An arginine in a loop near the target's C-terminus is the most distinctive residue of this site, ringed by aromatic and acidic side chains from the starting minibinder. The target is a helix-turn-helix DNA binding domain protein from an unclassified Sourvirus.

Target: MSVMDLDTTTLAEARAWLEDRLDDGAPCPCCEQNVKVYRRKITSPMARGLLRQYREVGRRPAHSASLVKAETHEFSQLAWWNLITEEPGRREDGGRAGWWSITPAGEQFALGHTRLPKYAHIYDGRVLDLDEGGETVDIHDALGARFHYGDLMAGV

Starting binder: MSEFFKEFRNSDNLYEKLEDYYEKLFKEAIKAGGRDSEEFKRVDKEYDEDAQFVKDYLERLRR

This is the structural model for those sequences.
Amino acid sequence: MSVMDLDTTTLAEARAWLEDRLDDGAPCPCCEQNVKVYRRKITSPMARGLLRQYREVGRRPAHSASLVKAETHEFSQLAWWNLITEEPGRREDGGRAGWWSITPAGEQFALGHTRLPKYAHIYDGRVLDLDEGGETVDIHDALGARFHYGDLMAGV
Amino acid sequence: MSEFFKEFRNSDNLYEKLEDYYEKLFKEAIKAGGRDSEEFKRVDKEYDEDAQFVKDYLERLRR
Repeated sequence: MSVMDLDTTTLAEARAWLEDRLDDGAPCPCCEQNVKVYRRKITSPMARGLLRQYREVGRRPAHSASLVKAETHEFSQLAWWNLITEEPGRREDGGRAGWWSITPAGEQFALGHTRLPKYAHIYDGRVLDLDEGGETVDIHDALGARFHYGDLMAGV
Repeated sequence: MSEFFKEFRNSDNLYEKLEDYYEKLFKEAIKAGGRDSEEFKRVDKEYDEDAQFVKDYLERLRR
């Protein structure tokens, strides 16, 4: 399909057309802006932020933007792998903007028990899917050579 | 302008490029003299400076 006809195309068809073309970028058929799917991985700062929050509060909600600002400014991207979840609304000071808790999956990854697909496929700031069947990483891989897992978890 | 930024400033995945670039340098520094070496400390400082520069640059692009 070389040119998409927007008058007759479903949302599902538009997504399929775009997926074939997103690695290299393509004009958006709706607005002619260039659209691209990004491949993103858990970076060392993000992994350190996860460990810092887990060490400080476990799975309890925290204002993560304040708690882990020394580690990362991209903490929220961990949600793309379902490692954290945003708190829904105010109850007891939880659930406002910037408040996150670590999910069960996030806990298992932080403890070194699981591996995840290395890459998430991101469009317009939203995760489309994970690179299932591709390369995987654990917490040690995500931290990289700069940091030791044991040192970061020390003091518990 | 850092060597990292001269090479990668037009990348659409600049944070990932930053992490990959510095992972190589950290591995080399560790091999050469360990985590307490002056080379490791130099690379560590350069990473912090480039990471801050990338953050500031991307925030300006977003308005």

Every structure and outcome here comes from computer modelling rather than experiment.

That arginine, R146, faces binder helix 3, while helix 2 runs past target K41, T43 and P45. Each trial mutates the best binder so far, called the parent, and is compared with it.

## Trial 1

What does D12->M do in a binder loop?

Prediction: Computed binding is essentially unchanged, so the parent stays. Aspartate forms a salt bridge with target K36 and rests against Y38. Methionine has no charge to offer, but the variant's pose is too uncertain to interpret.

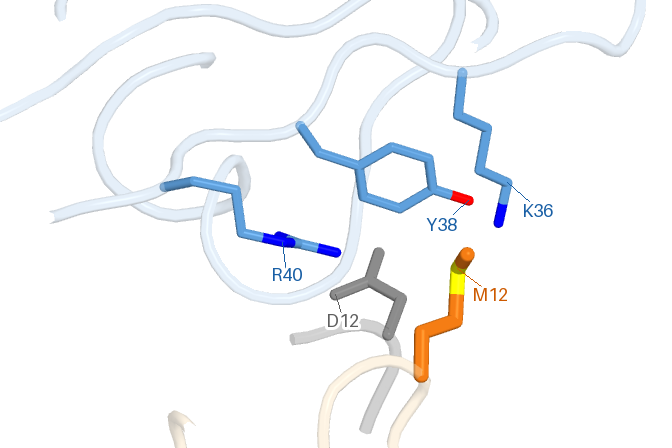
D12->M near target K36, Y38 and R40, with the old side chain gray, the new one orange and target residues blue. Dashes in these pictures mark polar contacts in a single prediction; only those that persist from model to model count as bonds in the text.

## Trial 2

How does A51->Y in helix 3 fare?

Prediction: It is expected to make little difference and is not kept. Alanine has no lasting target contact, and tyrosine, in a shifted pose, only grazes target E74.

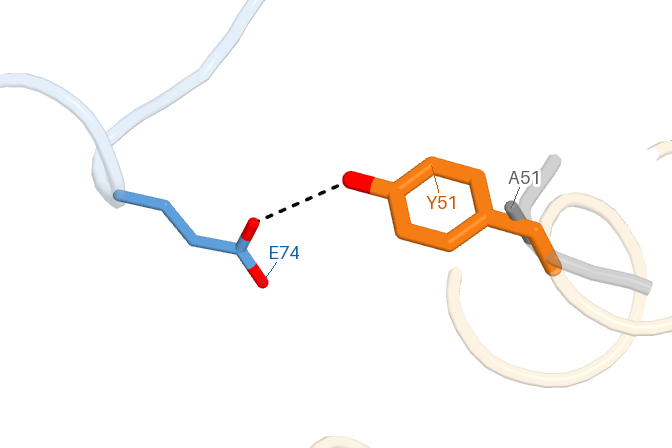
A51->Y beside target E74.

## Trial 3

What follows from Y47->F in helix 3?

Prediction: Predicted affinity increases greatly, making this the new parent. Both rings lie against target R146. The pose shifts, bringing binder Y15 onto target T43 and P45, and binder E16 onto target R40. Losing the hydroxyl may let the whole binder settle more closely.

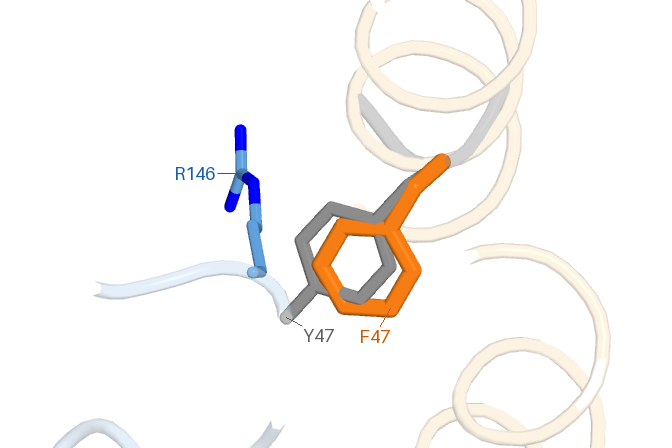
Y47->F at target R146, with the old binder overlaid on the new pose.

## Trial 4

What is the effect of E23->Q + F40->K + R62->N?

Prediction: The combination is expected to hurt and is dropped. In helix 2, Q23 keeps the hydrogen bond to the backbone of target A145 but no longer nestles against that residue. In helix 3, K40 presses on target R146, which phenylalanine only brushed, so charge repulsion may contribute. Position 62 stays off the interface.

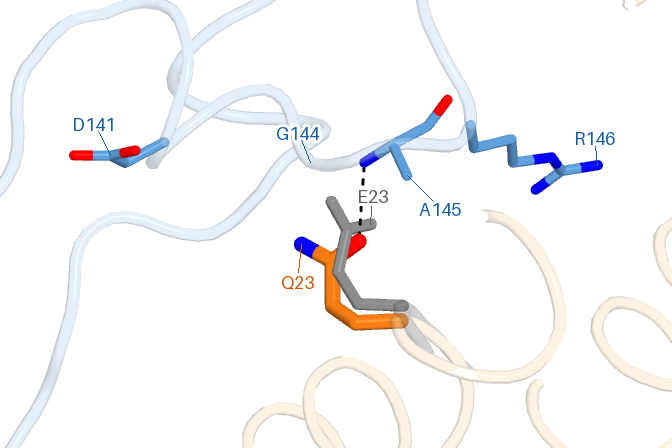
E23->Q near target G144, A145 and R146, with the old binder overlaid on the new pose.

## Trial 5

How does the binder respond to Y15->H + R35->L?

Prediction: Computed binding goes down sharply, and the parent stands. Y15, in helix 2, covers target T43 and P45, while loop residue R35 hydrogen-bonds to the target backbone from A145 to F147. Leucine's side chain cannot make such bonds, but the variant has no reliable pose, and either mutation could be responsible.

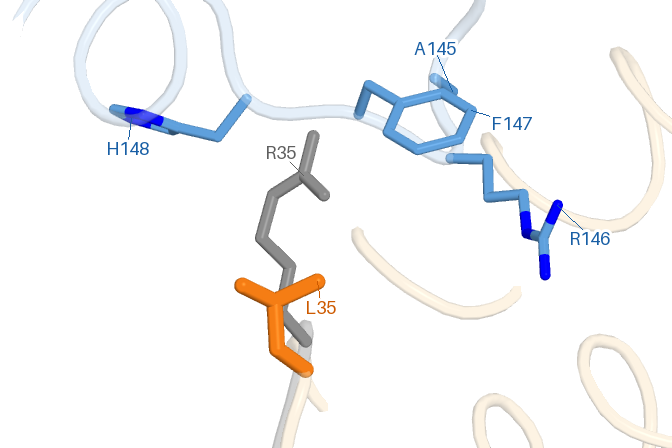
R35->L near target A145 to H148, with the variant overlaid on the parent's pose.

## Trial 6

What does E16->D do in helix 2?

Prediction: It is predicted to improve binding and is carried forward. Aspartate gives up contact with target T43 but keeps the salt bridge to R40 and the hydrogen bond to K41's backbone. As the pose shifts, binder D20 comes against K41. The shorter acid probably draws the helix nearer this basic patch.

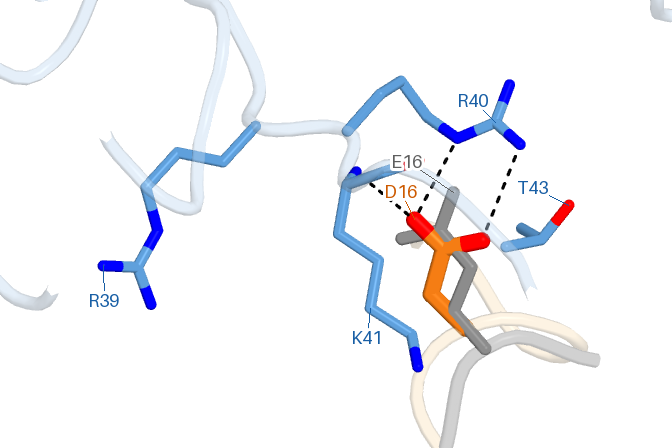
E16->D among target R39, R40, K41 and T43.

## Trial 7

What comes of D12->E + D16->Q + R35->Y?

Prediction: A large predicted loss leaves the parent in place. The binder adopts a different pose, with its residue 12 switching from target K36 to R40. Neutral Q16 bonds to the target backbone but loses the R40 salt bridge. Y35 keeps just the A145 backbone bond of those arginine made. No single cause can be isolated.

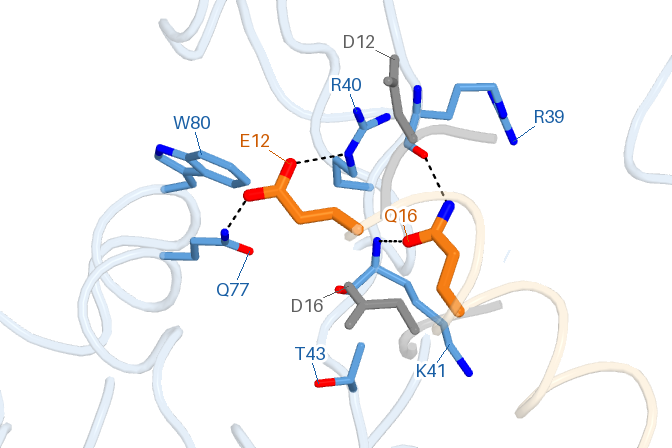
D16->Q and D12->E near target R39, R40 and K41, with the old binder overlaid on the new pose.

## Trial 8

How does A51->Y fare in the current parent?

Prediction: Predicted affinity decreases steeply, and the mutation is discarded. Where alanine made no stable contact, tyrosine lands on target P45. Binder Y15 loses T43 and P45, and binder D16 loses its bridge to target R40. In this background, the two tyrosines may compete for one surface.

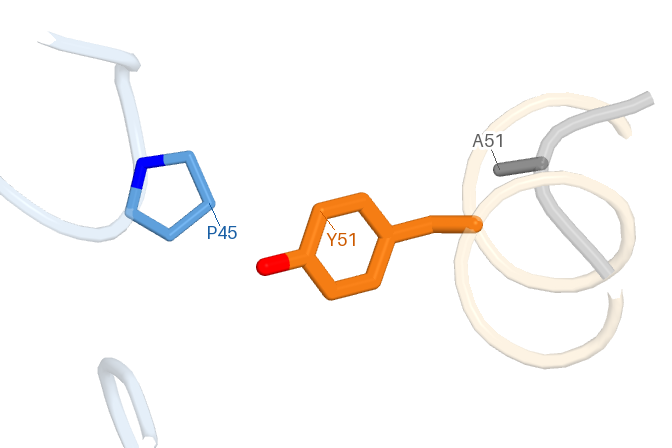
A51->Y at target P45.

## Trial 9

What happens with Y15->F in helix 2?

Prediction: Computed binding holds about level, and the parent keeps tyrosine. Despite a shift in pose, phenylalanine covers the same target residues, T43 and P45, suggesting that the hydroxyl adds little here.

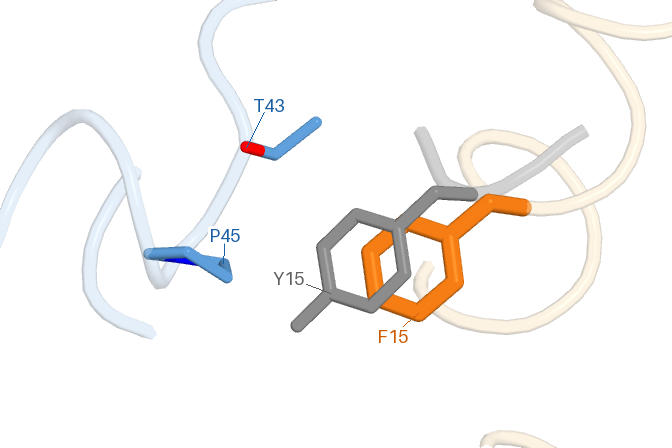
Y15->F at target T43 and P45, with the old binder overlaid on the new pose.

## Trial 10

What is the result of K27->R + D44->L?

Prediction: The pair is expected neither to help nor to hurt, and is not adopted. In helix 2, R27 leans more firmly on target A145 than lysine did. In helix 3, positions 44 and 48 both lose their salt bridges to target R146, while F40 moves against it. The added packing may offset the lost charge pairs.

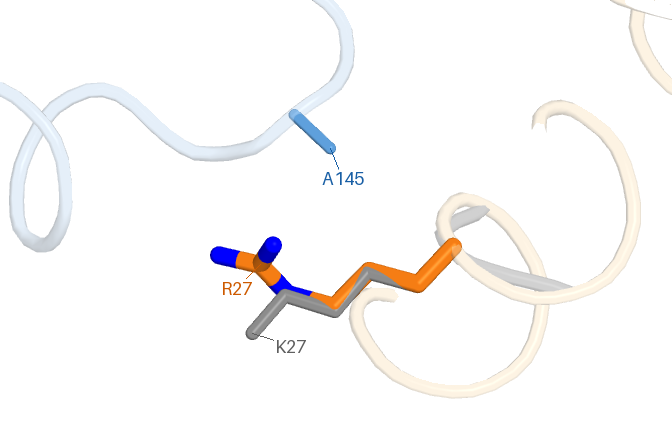
K27->R at target A145, with the old binder overlaid on the new pose.

## Trial 11

How does E19->D + D48->E + A51->Y turn out?

Prediction: Computed binding goes up, and all three enter the parent. In helix 2, D19 preserves the salt bridge to target K41 and the bond to S44's backbone. In helix 3, E48 still pairs with target R146. Y51 now touches target P45, E71 and E74, hydrogen-bonding to E74, while binder Y15 moves to target H73 and E74. Since Y51 alone brought no predicted gain, the resized acids may help accommodate it.

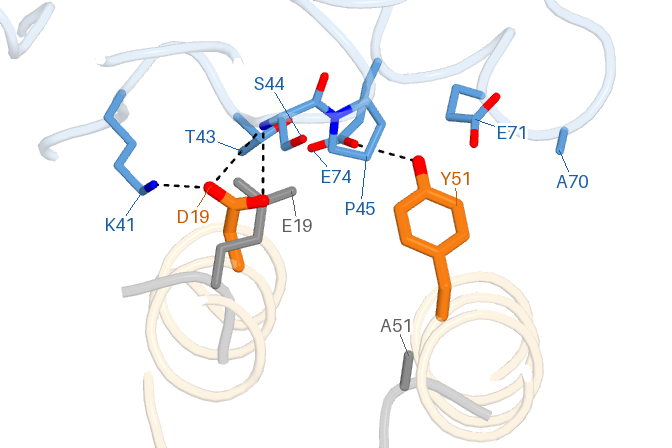
E19->D and A51->Y near target K41, S44, P45 and E74.

## Trial 12

What does L14->Q + F40->L + L58->M do?

Prediction: It is predicted to impair binding severely and is set aside. Leucine at 40 loses the contact phenylalanine made with target R146. In the shifted pose, binder F26 leaves target A145, and binder Y51 loses its bond to target E74. Positions 14 and 58 stay clear of the target, though they could affect the binder's own fold.

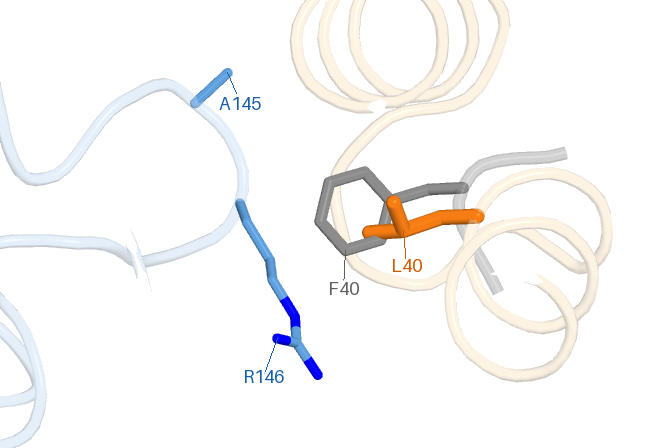
F40->L near target A145 and R146.

## Trial 13

What follows from N13->D + D16->K + R63->K?

Prediction: Predicted affinity falls a long way, so the parent remains. Loop residue N13 bonds to the backbone of target R39, D16 pairs with target R40, and the terminal R63 has no regular partner. Lysine at 16 would plausibly be repelled by target R40 and K41, but no dependable pose confirms this.

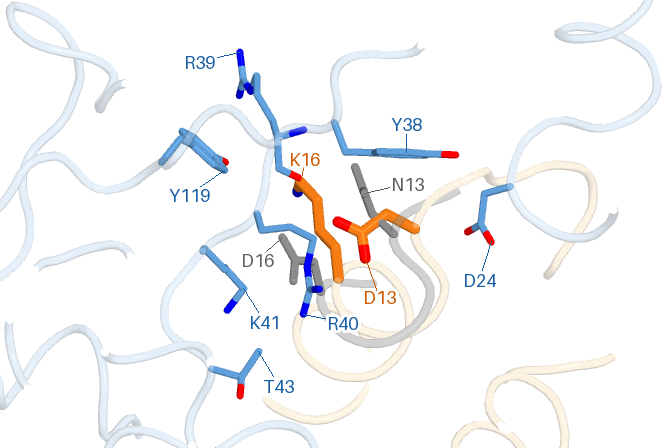
D16->K and N13->D near target R39, R40 and K41, with the variant overlaid on the parent's pose.

## Trial 14

How does K55->A + L61->K in helix 3 fare?

Prediction: The pair brings a predicted gain and is retained. A55 sits against target H73, which the parent's lysine does not steadily touch, while position 61 stays off the interface. Binder D19 gains a hydrogen bond to target S44, although binder D16 nears the like-charged target E74. A small side chain may fit better at 55, but neither mutation is tried alone.

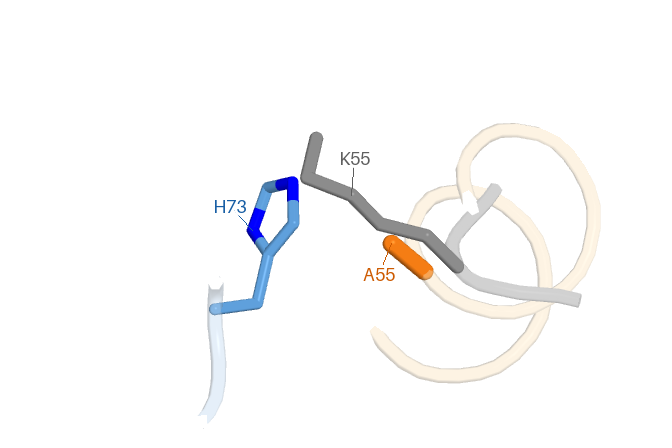
K55->A at target H73.

## Trial 15

What is the effect of Q52->L in helix 3?

Prediction: Computed binding scarcely moves, and the parent is unchanged. Glutamine only skims target H73 and leucine has no persistent contact, so this position seems peripheral.

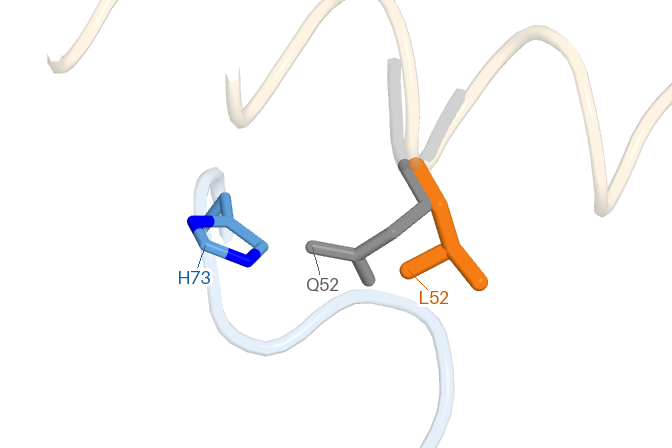
Q52->L near target H73.

## Trial 16

What comes of D12->N + R35->L in the binder's loops?

Prediction: Predicted affinity decreases, and neither is kept. N12 trades the salt bridge with target K36 for a bond to the backbone of target D24. L35 loses arginine's bonds to the target backbone at A145 and R146, along with its contacts with F147 and H148. Position 35 is the likelier cause, since removing the charge at 12 earlier made little predicted difference.

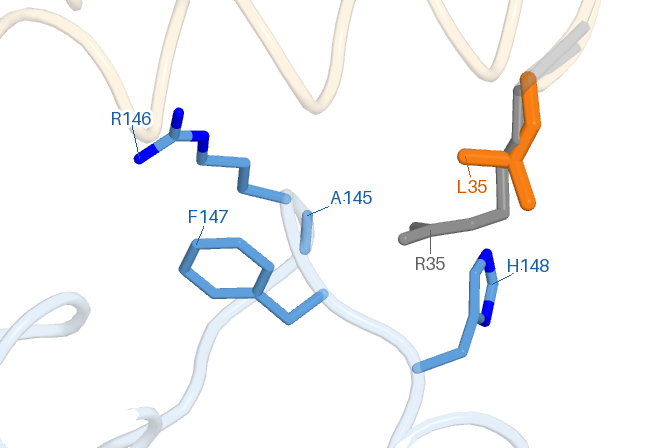
R35->L near target A145, R146, F147 and H148.

## What the target wants

The best design comes from trial 14 and carries E16->D + E19->D + Y47->F + D48->E + A51->Y + K55->A + L61->K. Its modelled interface is confident, and its predicted binding far exceeds that of the start.

Final binder: MSEFFKEFRNSDNLYDKLDDYYEKLFKEAIKAGGRDSEEFKRVDKEFEEDYQFVADYLERKRR

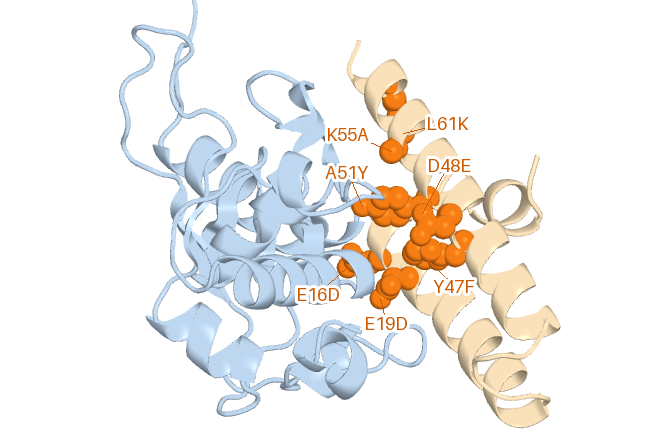
The final complex, with the target pale blue, the binder pale orange and side chains that differ from the start as orange spheres.

Around target R146, the predictions favor aromatic rings at binder positions 26, 40 and 47, especially phenylalanine over tyrosine at 47. Acids at 44 and 48 pair with that arginine, though their bridges appear replaceable. Binder E23 and R35 grip the same loop's backbone.

Facing target R40 and K41, the predictions favor acids at binder positions 16, 19 and 20, with aspartate preferred at 16. Near target P45, H73 and E74, they favor a ring at binder 15, possibly a small residue at 55, and tyrosine at 51 only alongside the accompanying acid changes.

They argue against removing the acid at 16 or replacing R35 or F40. Every such variant shows a predicted loss, although each also carries other mutations.